# Tuning a minibinder against a Halomonas RHS repeat protein

The target is an RHS repeat protein from an unclassified Halomonas.

Target sequence: MLNILGREERYHFVGSGPGRRWTAHTRADGSRIESRYDRAGLKVATVDPLGHETLIERDDHGQVIAQTGPDGTRWAIERDALGQPVSIEGPENQRWQITRNDLGHPLAVTGPEGTTAFAYDNADLPYHPTTVTDAVGATHQRE

Starting binder: DEEEEEEERERRILSAIIPVFIIAYGITEDELRAMIEQDEILASSQLTKADFYFMRYLYEILKRQ

Predicted structure:
């Protein structure tokens, strides 16, 4: 009765290939999360199983600059000259910052609870951090 | 209980990091997991390779403790 993963989930798409749009996910318990898109094919809302919307605001280049939850909670996103997120501001002046190296890989995420840092010590795998140091200083390493 | 401590560490790191990127790109965690499982960046997400593989790596290494 159970599959080898013990669950059955479905992802719903419109279109094909890399340009297809994820429109919904039906989870194993039957709950469903949906997405809405504008005519340019960019997501403008995520809809929770109760029908509550999180709205997505974009700049003239189509990049996300804000999200507003169903309760009016707003998140604002700042980006660098390459379009990469570098700062997120949430309610009550909460702020997250993403520090990046010259190749754009995250070196650190600093938020209200502290900084999580990442090292890239394997030149053959430049996209993959080799060390994660959490906000309490505990180090996690993959070899 | 060492396994439980590892799972708490994993949860702490993922909960501190992944929501930041999910909010920044306007995607959902379900959408991100689908892209990771398919090893494919959907054009509508506008994820950079740097951030996509960074998040993929976090899921892979932290889940395999």

All structures and binding effects here are computed predictions, not measurements.

## The central hydrophobic surface

How does F21Y/Y53F alter the way the binder recognises the target?

Prediction: Recognition is essentially unchanged. On helix 1, Y21 keeps target I98 but loses P106; on helix 3, F53 meets target Y127 without needing a hydroxyl. Only improvements carry forward, so the starting design remains the incumbent, the design to beat.

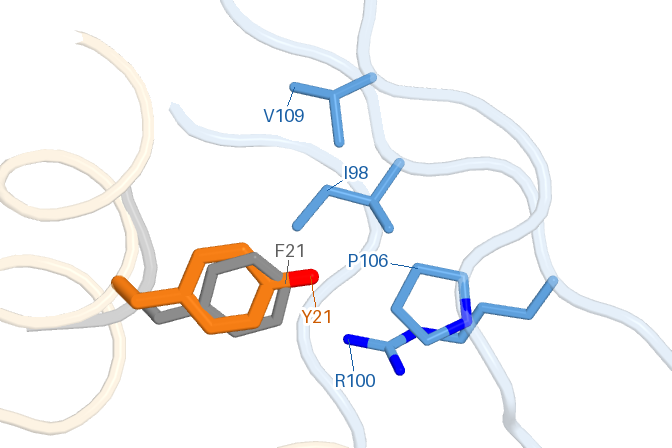
F21Y, with the old side chain gray, the new one orange, and target I98, R100, P106 and V109 blue. Each close-up shows one of several predicted models, with close polar atoms joined by dashes; the text counts only contacts that most of the models share.

Does F21Y/E40D/Y53M/F54W improve binding, or is it a liability?

Prediction: It's a liability. W54 adds a hydrogen bond to target Y120, and M53 retains target Y127. However, Y21 only grazes the target, and the shorter loop residue D40 loses target P18 while keeping its salt bridge. These losses may outweigh the new bond.

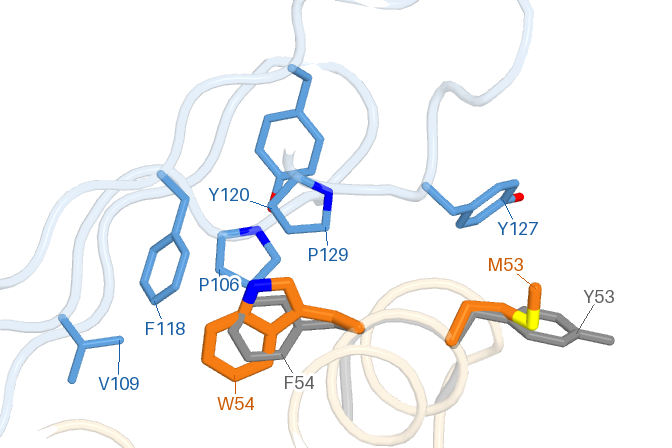
F54W/Y53M with target P106, V109, F118, Y120, Y127 and P129.

At a best estimate, does F21H/E37S strengthen, weaken or preserve binding?

Prediction: It roughly preserves it. The smaller, more polar H21 ring still rests against target I98, though not P106. On helix 2, E37 only brushes target Y11, so serine has little to lose.

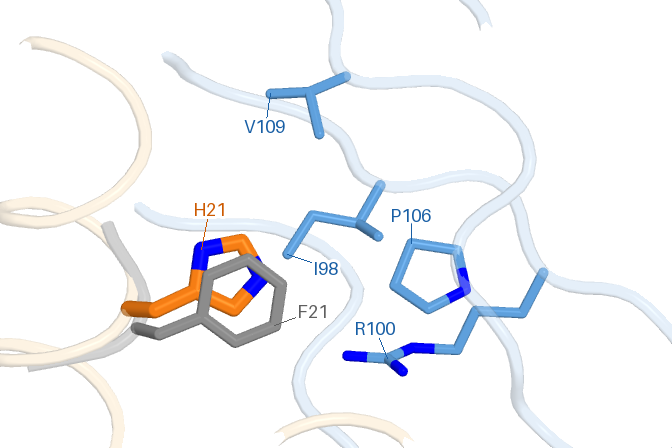
F21H with target I98, R100, P106 and V109.

How does R11K/V20A alter recognition?

Prediction: Recognition stays about the same. Binder position 11 has no lasting contact either way. A20 keeps target W96 but no longer reaches I88 or I98; binder A16 settles against that same tryptophan, perhaps compensating.

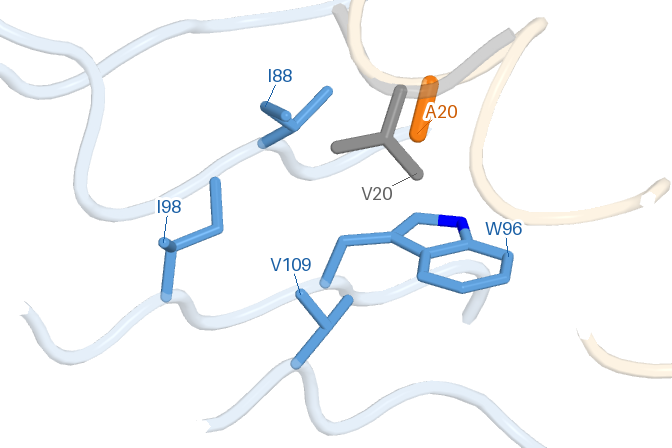
V20A with target I88, W96, I98 and V109.

Is V20I/Y57I/L62F/Q65W an improvement or a liability?

Prediction: Neither; it's about neutral. I20 holds target I88 and W96 but loses I98. On helix 3, I57 keeps target H128 and P129 but loses R142. The new aromatics near the binder's tail find no stable partner.

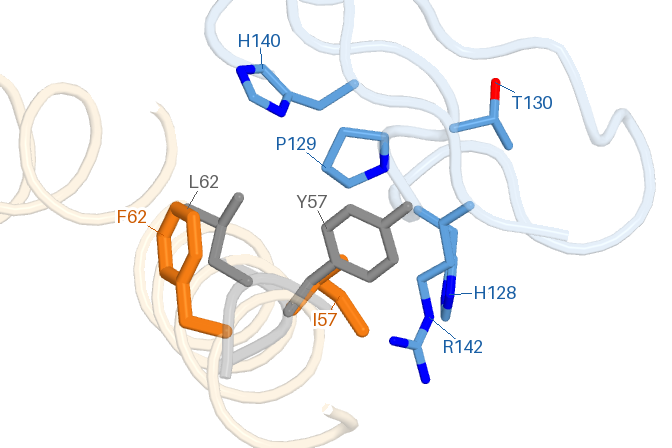
Y57I/L62F with target H128, P129, T130, H140 and R142.

Should we expect A34I/Y57L to strengthen, weaken or preserve binding?

Prediction: It roughly preserves it. On helix 2, I34 meets target Y11 just as alanine does. L57 retains target P129 but gives up H128 and R142, suggesting that tyrosine's longer reach is dispensable.

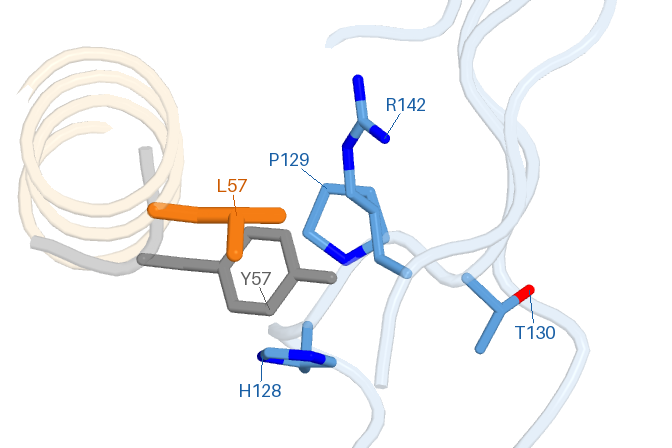
Y57L with target H128, P129, T130 and R142.

How does E6R/A24G/E40I/D51E change recognition?

Prediction: Recognition worsens. Near the end of helix 1, G24 keeps the backbone hydrogen bond to target R79 but lacks the methyl group that nestles among I77, P85 and I88. I40 and E51 lose salt bridges to target R20 and R100, respectively, while R6 gives up only a marginal contact. Lost packing and lost charge pairing could both contribute.

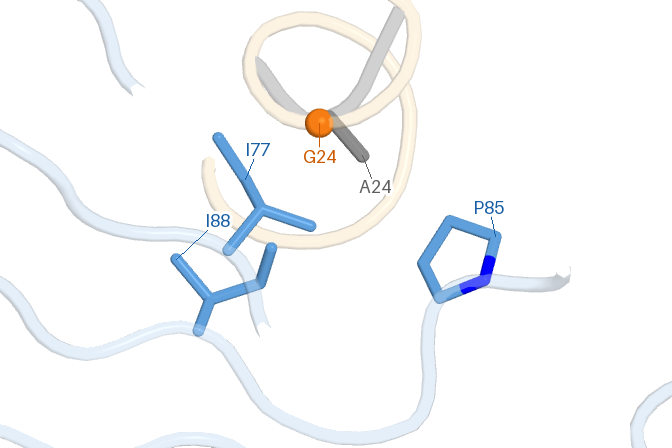
A24G with target I77, P85 and I88.

Does F21Y/F54A help binding or hinder it?

Prediction: Neither, to any clear degree. Despite its size, A54 still touches target P106 and F118, though not P129. Y21 trades target P106 for V109, and binder Y57 gains a hydrogen bond to the backbone of target T130, possibly offsetting the missing ring.

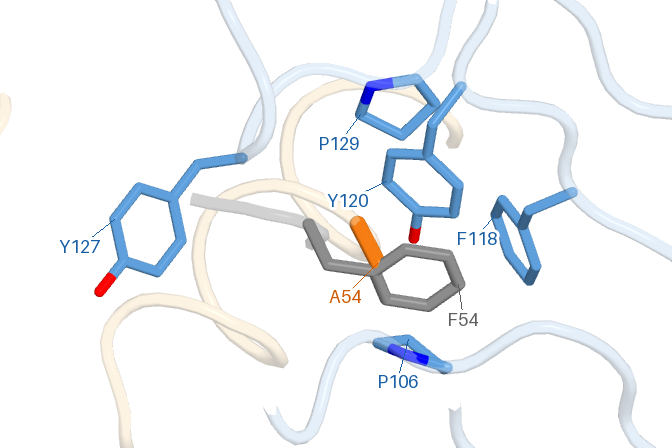
F54A with target P106, F118, Y120, Y127 and P129.

## Helix 2 and the following loop

What is the best estimate for L42G/L58I: stronger, weaker or preserved binding?

Prediction: Roughly preserved. In the binder's loop, G42 loses contact with target R20, and binder Q38 and E40 lose their bonds to that arginine. I58 keeps leucine's contact with target F118. The loop's hold on the arginine may therefore be dispensable.

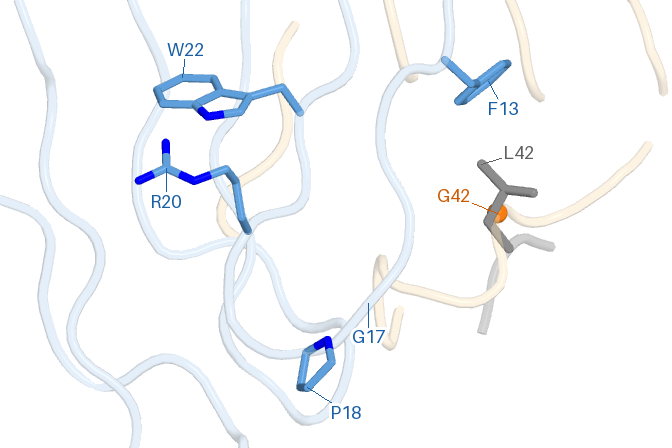
L42G with target F13, G17, P18, R20 and W22.

How does D30V/R64Q affect recognition?

Prediction: Recognition is much the same. V30 gives up a hydrogen bond to target H25 and a salt bridge to R27, instead lying against Y11 and H25. Q64 removes a positive charge near target R142. The cost and the relief may cancel.

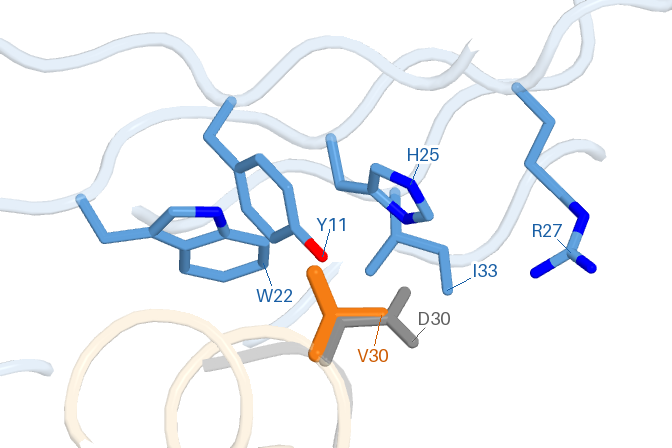
D30V with target Y11, W22, H25, R27 and I33.

## The patch around target F118 and V132

Does R9T/I17L/F21P/Y57W improve binding, or is it a liability?

Prediction: It's a liability. P21 loses phenylalanine's contacts with target I98 and P106, and proline, lacking a backbone NH, may distort helix 1. Elsewhere the changes are mixed: T9 meets target D134, L17 loses target T116, and W57 trades target H128 and R142 for F118 and V132.

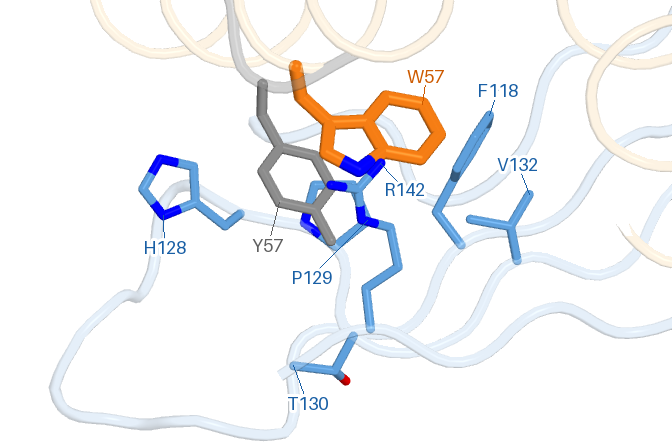
Y57W with target F118, H128, P129, T130, V132 and R142.

Is A16R/Y57F likely to strengthen, weaken or preserve binding?

Prediction: It strengthens it, by this estimate. Where A16 has no lasting partner, the long, positive R16 forms a salt bridge with target E113. F57 keeps tyrosine's contacts and adds target F118 and V132, hydrophobic neighbours that plausibly suit a ring without a hydroxyl. Neither mutation is tested alone, and both enter the new incumbent.

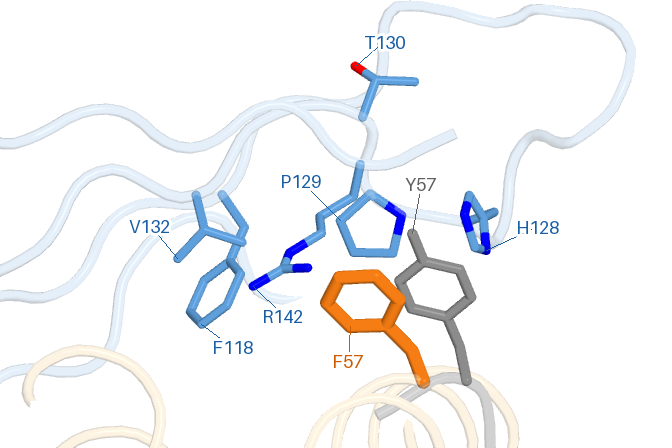
Y57F with target F118, H128, P129, T130, V132 and R142.

How does I27D/Q46R/F57W/L58F alter recognition?

Prediction: Recognition worsens. D27 gains a salt bridge to target K43, and F58 retains target F118. But loop residue R46 loses glutamine's contact with target L42 and its hydrogen bonds to target R58 and the G62 backbone, perhaps through charge repulsion. W57 also loses target R142, so the blame may be shared.

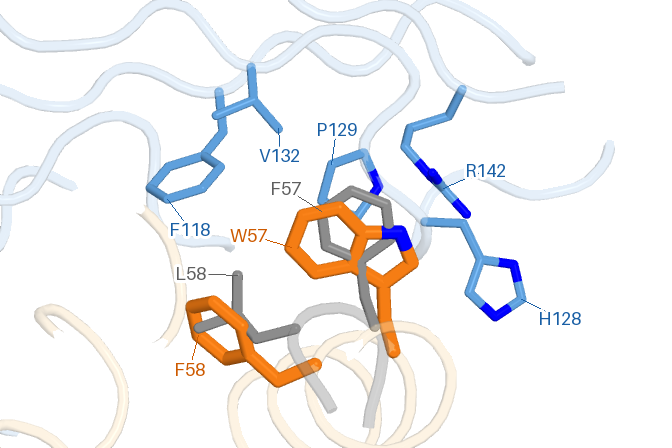
F57W/L58F with target F118, H128, P129, V132 and R142.

## Helix 2 and its surroundings

Is R33K/E37F a benefit or a liability?

Prediction: Neither; it's about neutral. K33 drops arginine's salt bridge to target E9, and F37, like the glutamate it replaces, finds no regular partner. That bridge appears to contribute little.

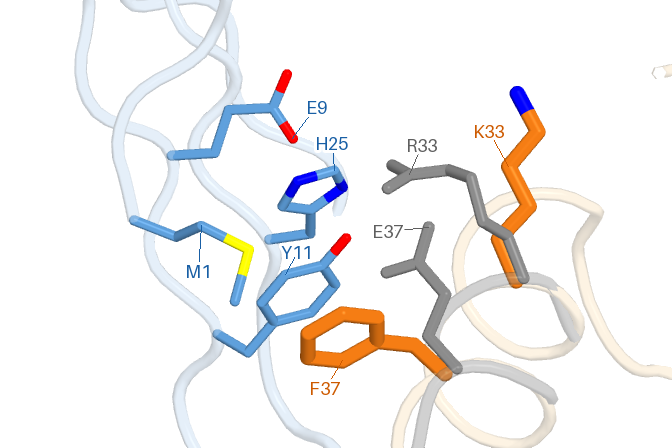
R33K/E37F with target M1, E9, Y11 and H25.

At a best estimate, does E6R/Y25P/L42F/F57Y strengthen, weaken or preserve binding?

Prediction: It weakens it greatly. P25 loses tyrosine's contact with target P85 and may disturb the end of helix 1. Y57 loses target F118, F42 trades target R20 for F13, and position 6 remains peripheral. Proline is a plausible culprit, though this variant does not isolate it.

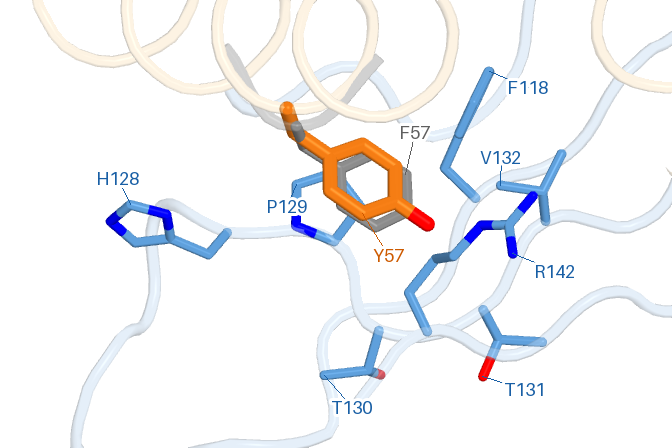
F57Y with target F118, H128, P129, T130, T131, V132 and R142.

## Helix ends and interface edges

What does D30Q/L42W/A50L/D51W do to recognition?

Prediction: Recognition becomes far worse. The variant cannot be placed reliably on the target, so its contacts are unknown. In the incumbent, D30 and D51 pair with target R27 and R100, binder L42 meets target R20 and W22, and A50 sits against target G104, H105 and Y127. Removing both charges while adding bulk may spoil that fit.

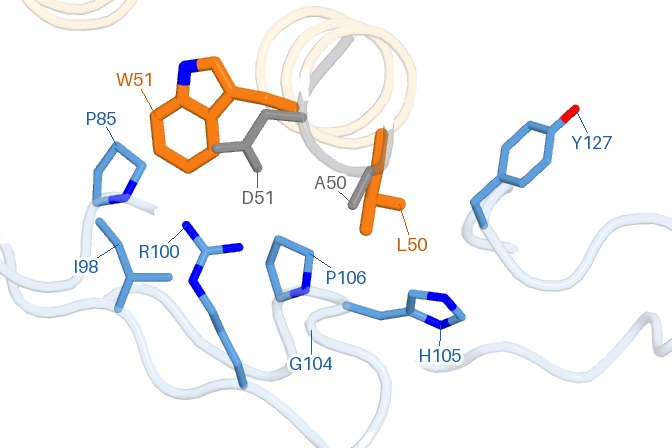
A50L/D51W with target P85, I98, R100, G104, H105, P106 and Y127.

Does E10L/R16K/K49F/R64E improve binding, or is it a liability?

Prediction: It improves binding. E64 replaces a like-charge encounter with a salt bridge to target R142. L10 gives up its own bridge to that arginine but adds hydrophobic contact with target V132, while binder E7 takes up the pairing. K16 keeps the bridge to target E113, and F49 offers target Y127 an aromatic neighbour in place of lysine. Better matching of charge and hydrophobic surface probably helps, and all four mutations join the incumbent.

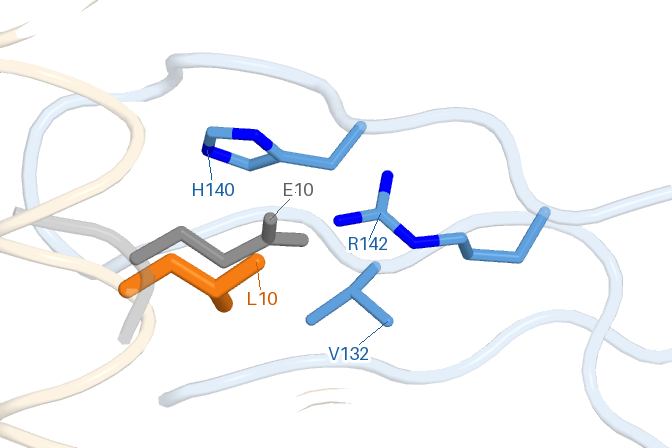
E10L with target V132, H140 and R142.

Should we expect S44E/F49K to strengthen, weaken or preserve binding?

Prediction: It roughly preserves it, and the incumbent stays. Loop residue E44, like serine, only skims the target. K49 still lies against target Y127, suggesting that lysine's hydrocarbon stem can stand in for a ring.

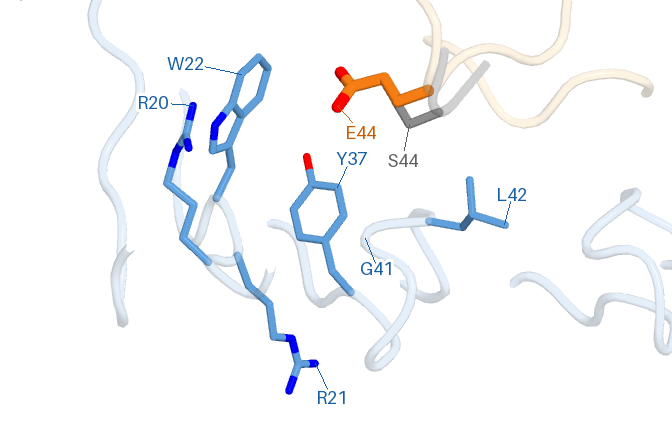
S44E with target R20, R21, W22, Y37, G41 and L42.

## The whole interface

The best design carries E10L/A16K/K49F/Y57F/R64E and is predicted to bind far better than the start.

Final binder: DEEEEEEERLRRILSKIIPVFIIAYGITEDELRAMIEQDEILASSQLTFADFYFMRFLYEILKEQ

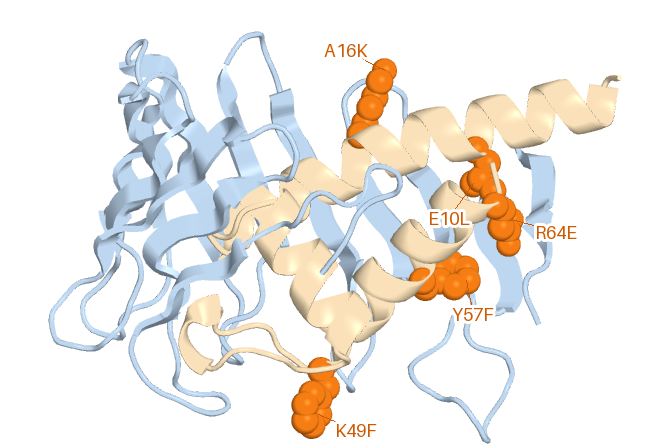
The final complex, with the target pale blue, the binder pale orange and side chains that differ from the start as orange spheres.

The predictions favor a hydrophobic face built from binder I17, V20, F21, I23, A24 and Y25 on helix 1 and F54, F57 and L58 on helix 3, extended by L10 toward target V132. Around it, they favor complementary charges: positive at binder position 16 for target E113, and negative at 51 and 64 for target R100 and R142. They also favor keeping binder positions 24 and 50 as small alanines and 46 as a hydrogen-bonding glutamine. Positions 20, 49, 53 and 54 tolerate some substitution, and 21 accepts several rings.

The changes to avoid, by these predictions, are proline in helix 1, glycine at 24, arginine at 46, bulk at 50 and 51, and possibly tryptophan at 54 or 57. Because every variant combines mutations, each of these preferences remains an inference.